Minibinder variants against an SCP2 domain-containing protein

The starting design was a 68-residue minibinder that rested three helices against a mostly helical surface of its target, an SCP2 domain-containing protein.

Starting design: DEFFYREALELFKQRDREEDINLVRQAVQEIKKNGFEPELVEILSVFSGVYAELYGPEEADEVLAELN

Target: MSGNYEYLSQEWMDAVISRVRDSLTAEEMKHVSSSMVNIVENCPDGKRRYMYFRFENGLLEEALVGTDDDEVASKNPEFRIIGDYDTFAKISKAELGARSALMRNRIKLKGNMVKALRLSSVVDKLNKIIAQVPTDY

Co-folded model of the target and the binder:
Amino acid sequence: MSGNYEYLSQEWMDAVISRVRDSLTAEEMKHVSSSMVNIVENCPDGKRRYMYFRFENGLLEEALVGTDDDEVASKNPEFRIIGDYDTFAKISKAELGARSALMRNRIKLKGNMVKALRLSSVVDKLNKIIAQVPTDY
Amino acid sequence: DEFFYREALELFKQRDREEDINLVRQAVQEIKKNGFEPELVEILSVFSGVYAELYGPEEADEVLAELN
Repeated sequence: MSGNYEYLSQEWMDAVISRVRDSLTAEEMKHVSSSMVNIVENCPDGKRRYMYFRFENGLLEEALVGTDDDEVASKNPEFRIIGDYDTFAKISKAELGARSALMRNRIKLKGNMVKALRLSSVVDKLNKIIAQVPTDY
Repeated sequence: DEFFYREALELFKQRDREEDINLVRQAVQEIKKNGFEPELVEILSVFSGVYAELYGPEEADEVLAELN
């Protein structure tokens, strides 16, 4: 029973999906309907990766990881968030809050910044759950 | 609050004037869509104040007038 999920792997995302659906209610997520892609640069293997989340009425409807920029473009996310691996790792560990990351320019946002700041509390709830997944960063 | 204002000032200084006024416009857009919710009012107050500090009040006042 050794080993953690590798960050941004399919197995990691499967574990994230299961935990989010088991642990977060629509009410806790403020019934949000929105979607975001996190574009993760400077991964340890030299590749760029993304993770995508879509919530409908506060419930996780779709989530995935990948390396294919065409796939993420076809999702037409409301928010595109770009940052390096180390920054996203801190966010996924719940060590850096979403509001702080946006305001301190630790990540770059394409999308409505004010709406993103308003949604930062629900993003933080998501990341508290993600942080519970045993993960190798 | 005073911490949020300082954060916003640093954020605005790292961008250009056109990008900064768009942050004020986005706050107005969110209020038009959702009403005068306390969080949105605070964001608008801080962002318009920071803009006015950096560039003068004229353009921020024009954007705020859209709420009339």

On binder helix 1, F4, E7 and L11 gathered around target M103, with F4 and E7 also reaching target R99. Helix 2 ran along target N112 to K115, and the following loop placed E37 beside target R118. Helix 3 lay against target V114, L117 and R118. All structures and outcomes here were computed, and binding was never measured.

Trial 1. The predicted effect of E37Y on target engagement was a large reduction relative to the starting design. Binder E37 had formed a salt bridge with target R118, and with tyrosine there the binder could not be reliably placed. Losing the negative charge next to that arginine was the likely cause.

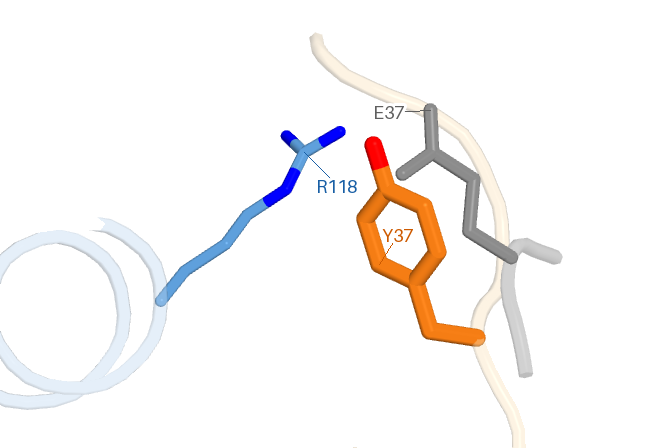
E37Y laid onto the earlier pose beside target R118, with the old side chain gray, the new one orange and the target blue. Each close-up shows one of several predicted models, with close polar atoms joined by dashes; the discussion ignores those that don't recur across predictions.

Trial 2. The bottom line on L23D/E37R was poorer predicted binding. Binder D23 still touched target M113, though aspartate suits a methionine less well than leucine does, and R37 put a positive charge near target R118. Binder E30 formed its own salt bridge to that arginine, which may explain why the loss was milder than with E37Y.

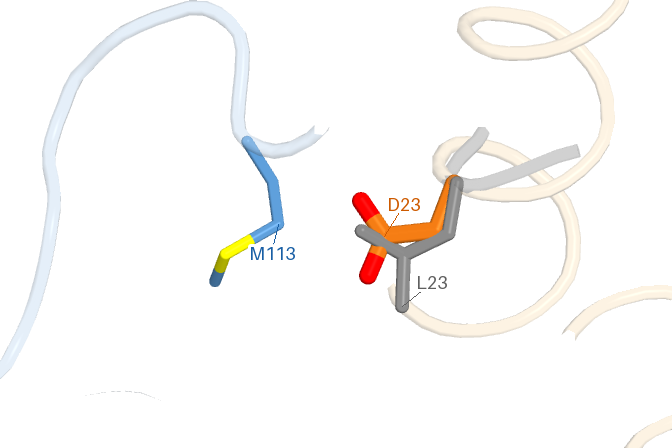
L23D beside target M113.

Trial 3. For F4E/Q26V, the computed binding verdict was strongly unfavorable. Binder F4 had covered target R99 and M103, while Q26 had lain against target N112 and V114 and hydrogen-bonded to the M113 backbone. No dependable complex emerged, so the damage could not be assigned to either mutation.

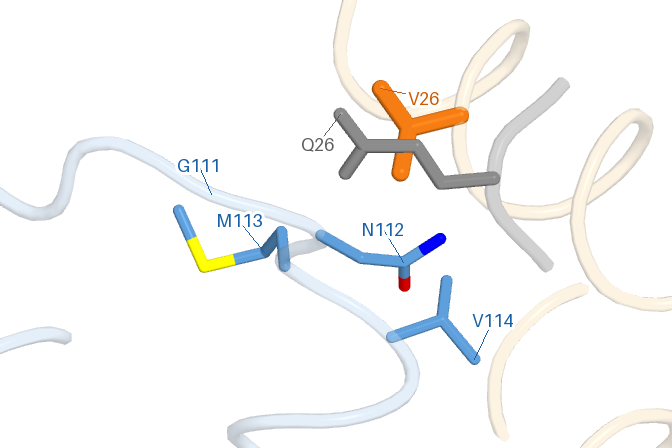
Q26V with target G111, N112, M113 and V114.

Trial 4. Relative to the starting design, Q26N/K33N was predicted to favor complex formation. Binder N26 kept only the contact with target V114, and N33 made no lasting contact where K33 had sat close to target K115. Elsewhere, binder E7 reached target S100 and R104, and binder E39 left target R118 for a salt bridge with target K30. Relief of repulsion between the lysines was a plausible reason, although neither mutation was tested alone. This variant became the current lead.

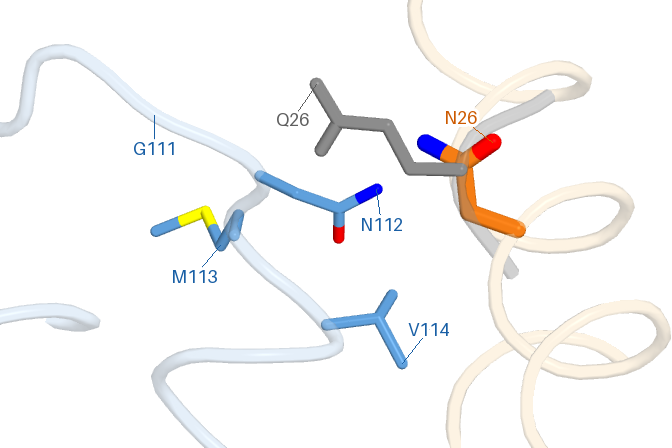
Q26N alongside target G111 to V114.

Trial 5. With E37N, modelled target engagement fell far below that of the current lead. The salt bridge from binder E37 to target R118 was removed, and no convincing bound arrangement remained. Asparagine can hydrogen-bond but is shorter and uncharged, suggesting that polarity alone was not enough.

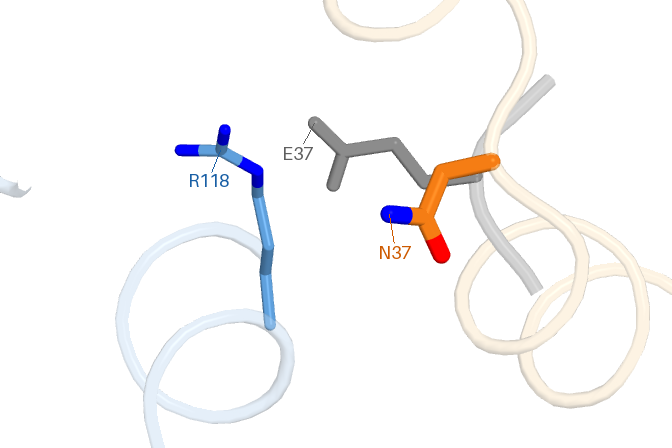
E37N laid onto the earlier pose, next to target R118.

Trial 6. L11Y came down to improved predicted binding. Binder L11 had touched target M103, whereas tyrosine spanned both M103 and the target loop residue N105, probably helped by its broad ring. Binder E7 and I43 added packing against target S100 and R118, respectively, while F47 lost target V114. L11Y joined Q26N/K33N in the current lead.

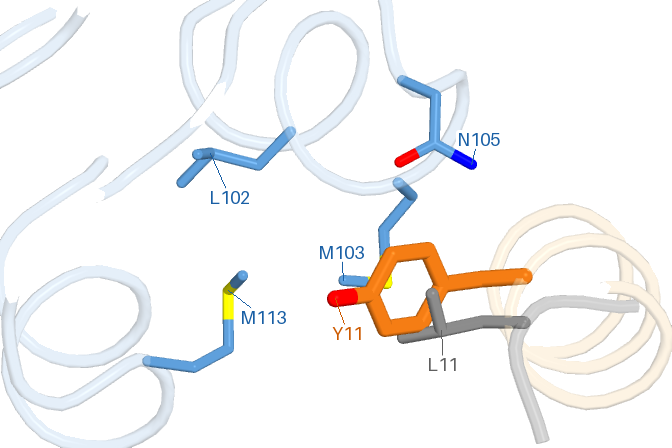
L11Y among target L102, M103, N105 and M113.

Trial 7. Looking at Y11T/E30D, the predicted binding verdict was highly unfavorable. Binder Y11 had contacted target M103 and N105, and binder E30 had lain along target V114 and K115. Both replacements were shorter and may have fallen out of reach, but the modelled complex was too uncertain to tell.

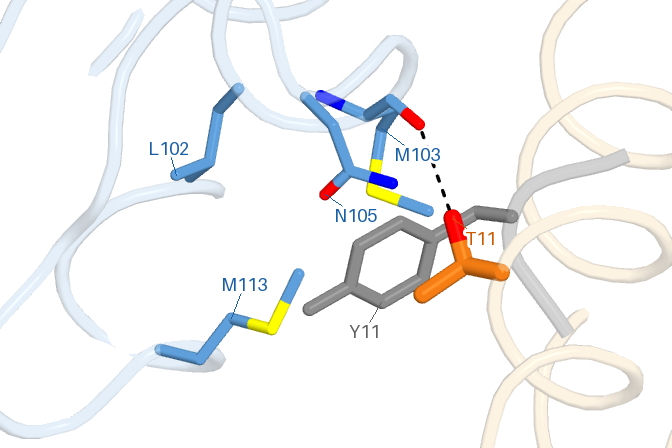
Y11T with target L102, M103, N105 and M113.

Trial 8. Relative to the current lead, Y11F seemed to leave predicted complex formation about the same. Binder F11 retained the contacts with target M103 and N105, and binder E30 gained a hydrogen bond to target N112. The ring therefore appeared to matter more than the hydroxyl. The current lead kept Y11.

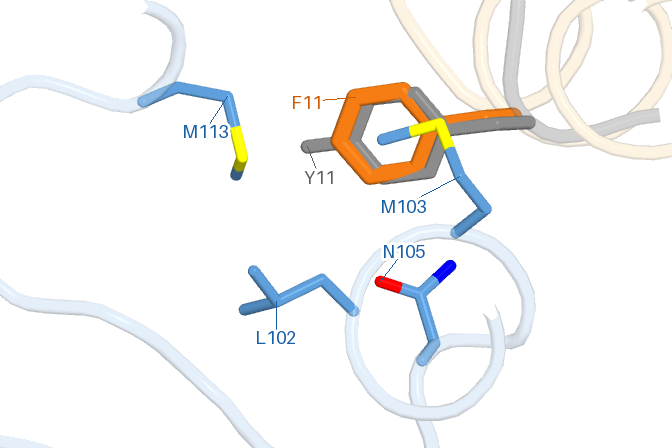
Y11F near target L102, M103, N105 and M113.

Trial 9. The computed effect of Y11M/Q14T was reduced engagement relative to the current lead. Binder M11 held target M103 but not N105, and T14 only grazed N105, to which Q14 had hydrogen-bonded. Binder I43 also lost target R118. A looser hold on target N105 may explain the decline, with either mutation contributing.

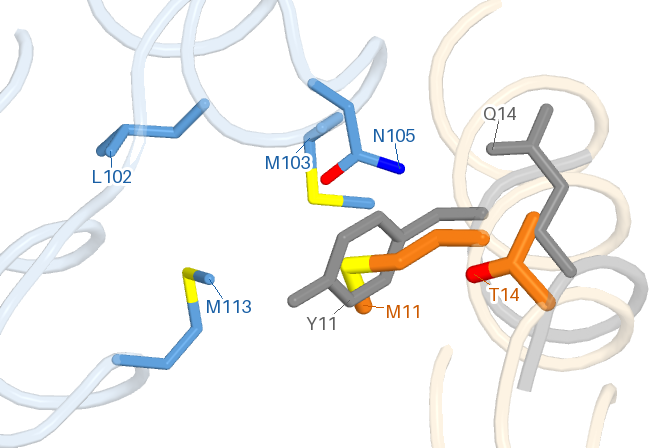
Y11M/Q14T with target L102, M103, N105 and M113.

Trial 10. The bottom line on F4Q was much poorer predicted binding. Binder Q4 stayed against target R99 but gave up target M103, and the salt bridge from binder E42 to R99 disappeared. A polar amide was apparently a poor substitute for a ring lying across the methionine and the arginine side chain.

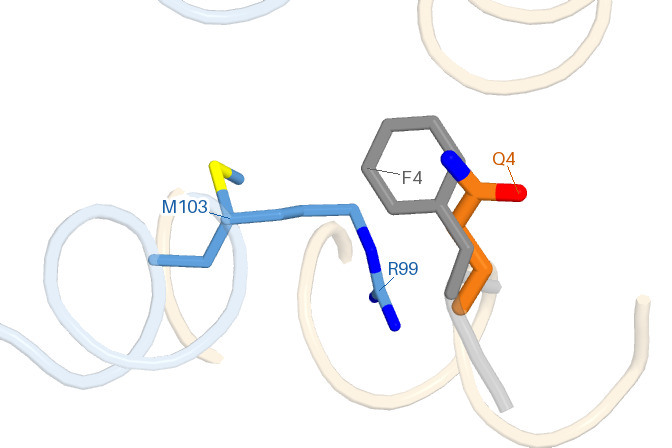
F4Q beside target R99 and M103.

Trial 11. For Q14N/E39W, the modelled binding verdict was unfavorable. Binder W39 contacted target R99 and R118 and hydrogen-bonded to the backbone of target L117, at the cost of the salt bridge to target K30. Binder N14 scarcely reached target N105, Y11 lost it, and E42 no longer paired with target R99. These losses seemingly outweighed the new contacts, though the two mutations could not be separated.

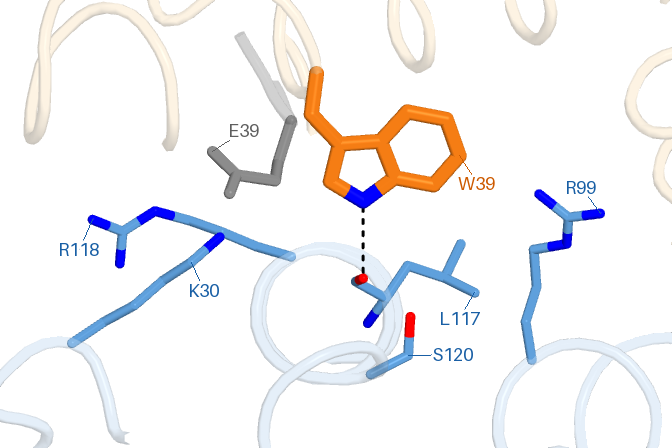
E39W with target K30, R99, L117, R118 and S120.

Trial 12. Relative to the current lead, A8I/Q14M was predicted to strongly disfavor complex formation. Binder I8 pressed against target M103, which A8 had only brushed, and M14 replaced the hydrogen bond to target N105 with simple packing. Meanwhile, binder F4 lost target M103 and Y11 lost target N105. The new side chains may have displaced the two rings, a cost that salt bridges gained elsewhere did not appear to offset.

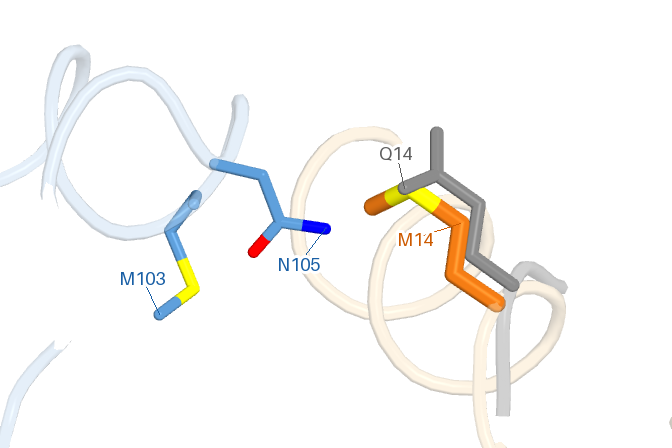
Q14M beside target M103 and N105.

Trial 13. With Y11I/N34R, expected target engagement dropped far below that of the current lead. Binder Y11 had rested on target M103 and N105, and N34 on target R118. The variant gave no trustworthy placement, so loss of the ring and repulsion between arginines both remained possible causes.

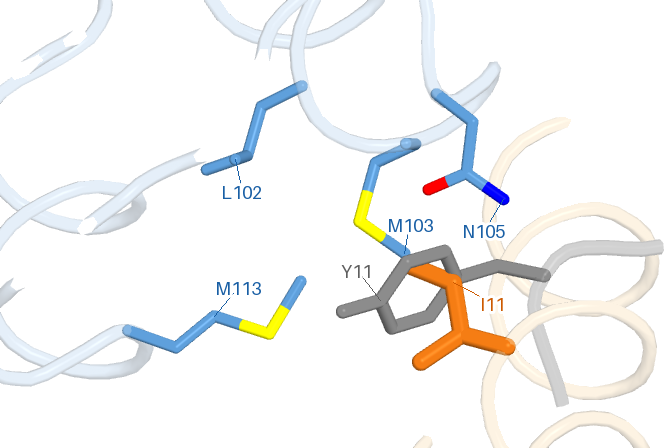
Y11I among target L102, M103, N105 and M113.

Trial 14. E37Q came down to far poorer predicted binding. Glutamine nearly matches glutamate in size and shape but cannot form the salt bridge to target R118, and the binder again lacked a well-defined position. This was the clearest sign that charge was what binder E37 contributed.

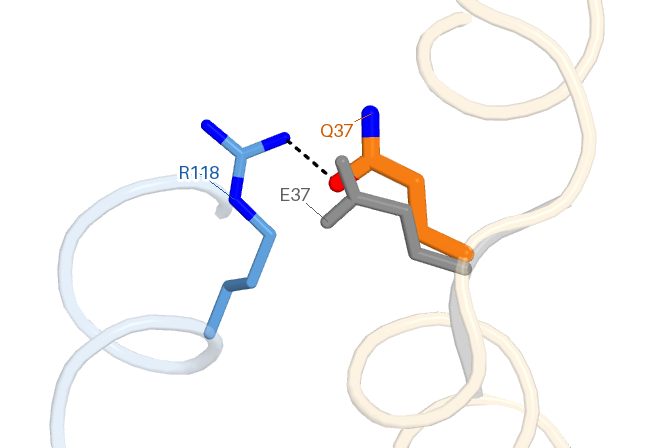
E37Q next to target R118.

Trial 15. Looking at F4Y/F47A, the computed binding verdict was strongly unfavorable. Binder F4 had contacted target R99 and M103, and F47 had bridged target M103 and L117. Alanine probably left a hydrophobic gap, but with no reliable complex to inspect, harm from the added hydroxyl at binder position 4 could not be excluded.

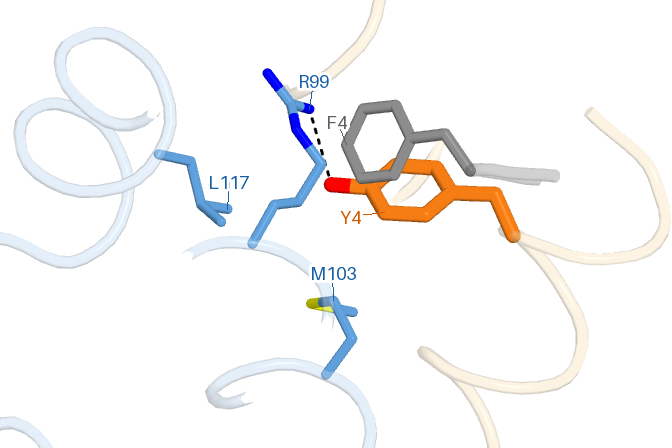
F4Y with target R99, M103 and L117.

Trial 16. Relative to the current lead, F47R was predicted to disfavor complex formation by a wide margin. The ring that had lain on target M103 and L117 gave way to a charged side chain, and no credible binding mode was found. Arginine was presumably ill suited to a nonpolar patch flanked by positive charges.

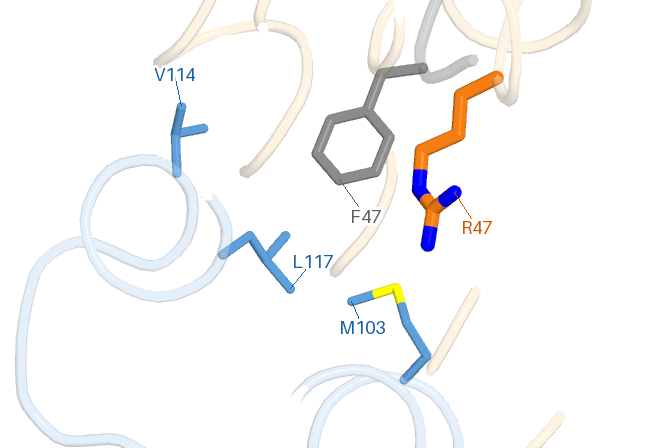
F47R laid onto the earlier pose, with target M103, V114 and L117.

Trial 17. The effect of N34D was predicted engagement comparable to that of the current lead. Binder D34 kept its packing against target R118 and added a salt bridge to it, while binder E37 lost its own. One acidic partner seemed simply to have replaced another, and the mutation was not carried forward.

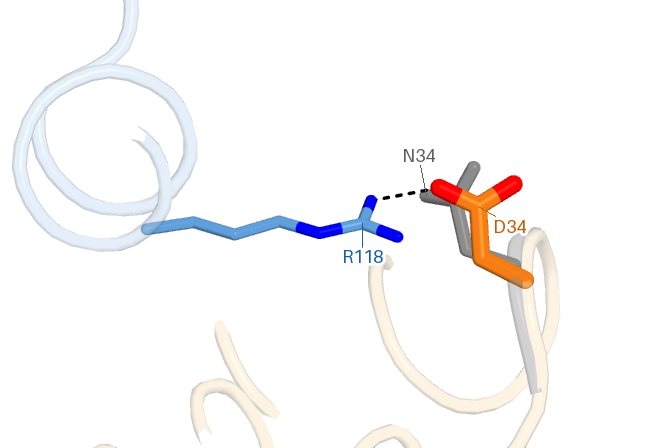
N34D beside target R118.

The best design of the series carried L11Y/Q26N/K33N. It ranked far above the starting design in the predictions, and its interface was modelled with confidence.

Final design: DEFFYREALEYFKQRDREEDINLVRNAVQEIKNNGFEPELVEILSVFSGVYAELYGPEEADEVLAELN

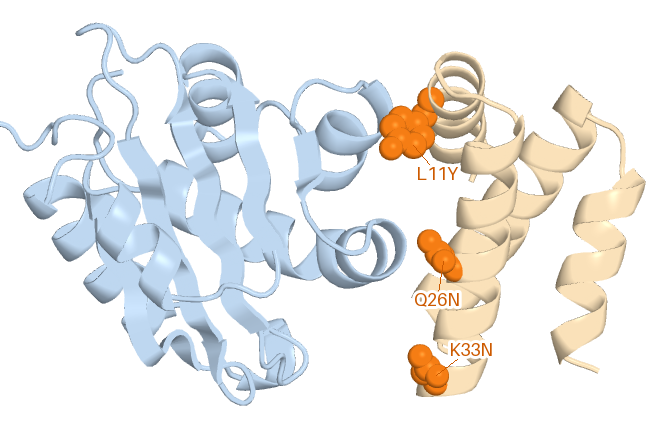
The final complex, with the target pale blue, the binder pale orange and the L11Y/Q26N/K33N side chains as orange spheres.

Overall, the predictions favored hydrophobic cover for target M103, V114 and L117, with acidic residues facing the basic side chains around them. On the binder, that meant phenylalanine at positions 4 and 47 and an aromatic ring, tyrosine or phenylalanine, at 11. Target R118 appeared to need an acidic partner, supplied by binder E37, and a second acid at 34 added no clear benefit. The best design also kept Q14 hydrogen-bonded to target N105, I43 against target V114, L117 and R118, and E39 and E42 paired with target K30 and R99, respectively. Asparagines at binder positions 26 and 33 were favored as a pair. The predictions argued against neutralizing E37 or replacing F4 or F47 with polar or charged side chains. Less certainly, because the evidence came from paired mutations, they also argued against replacing Q14, enlarging A8 or placing positive charge near target R118.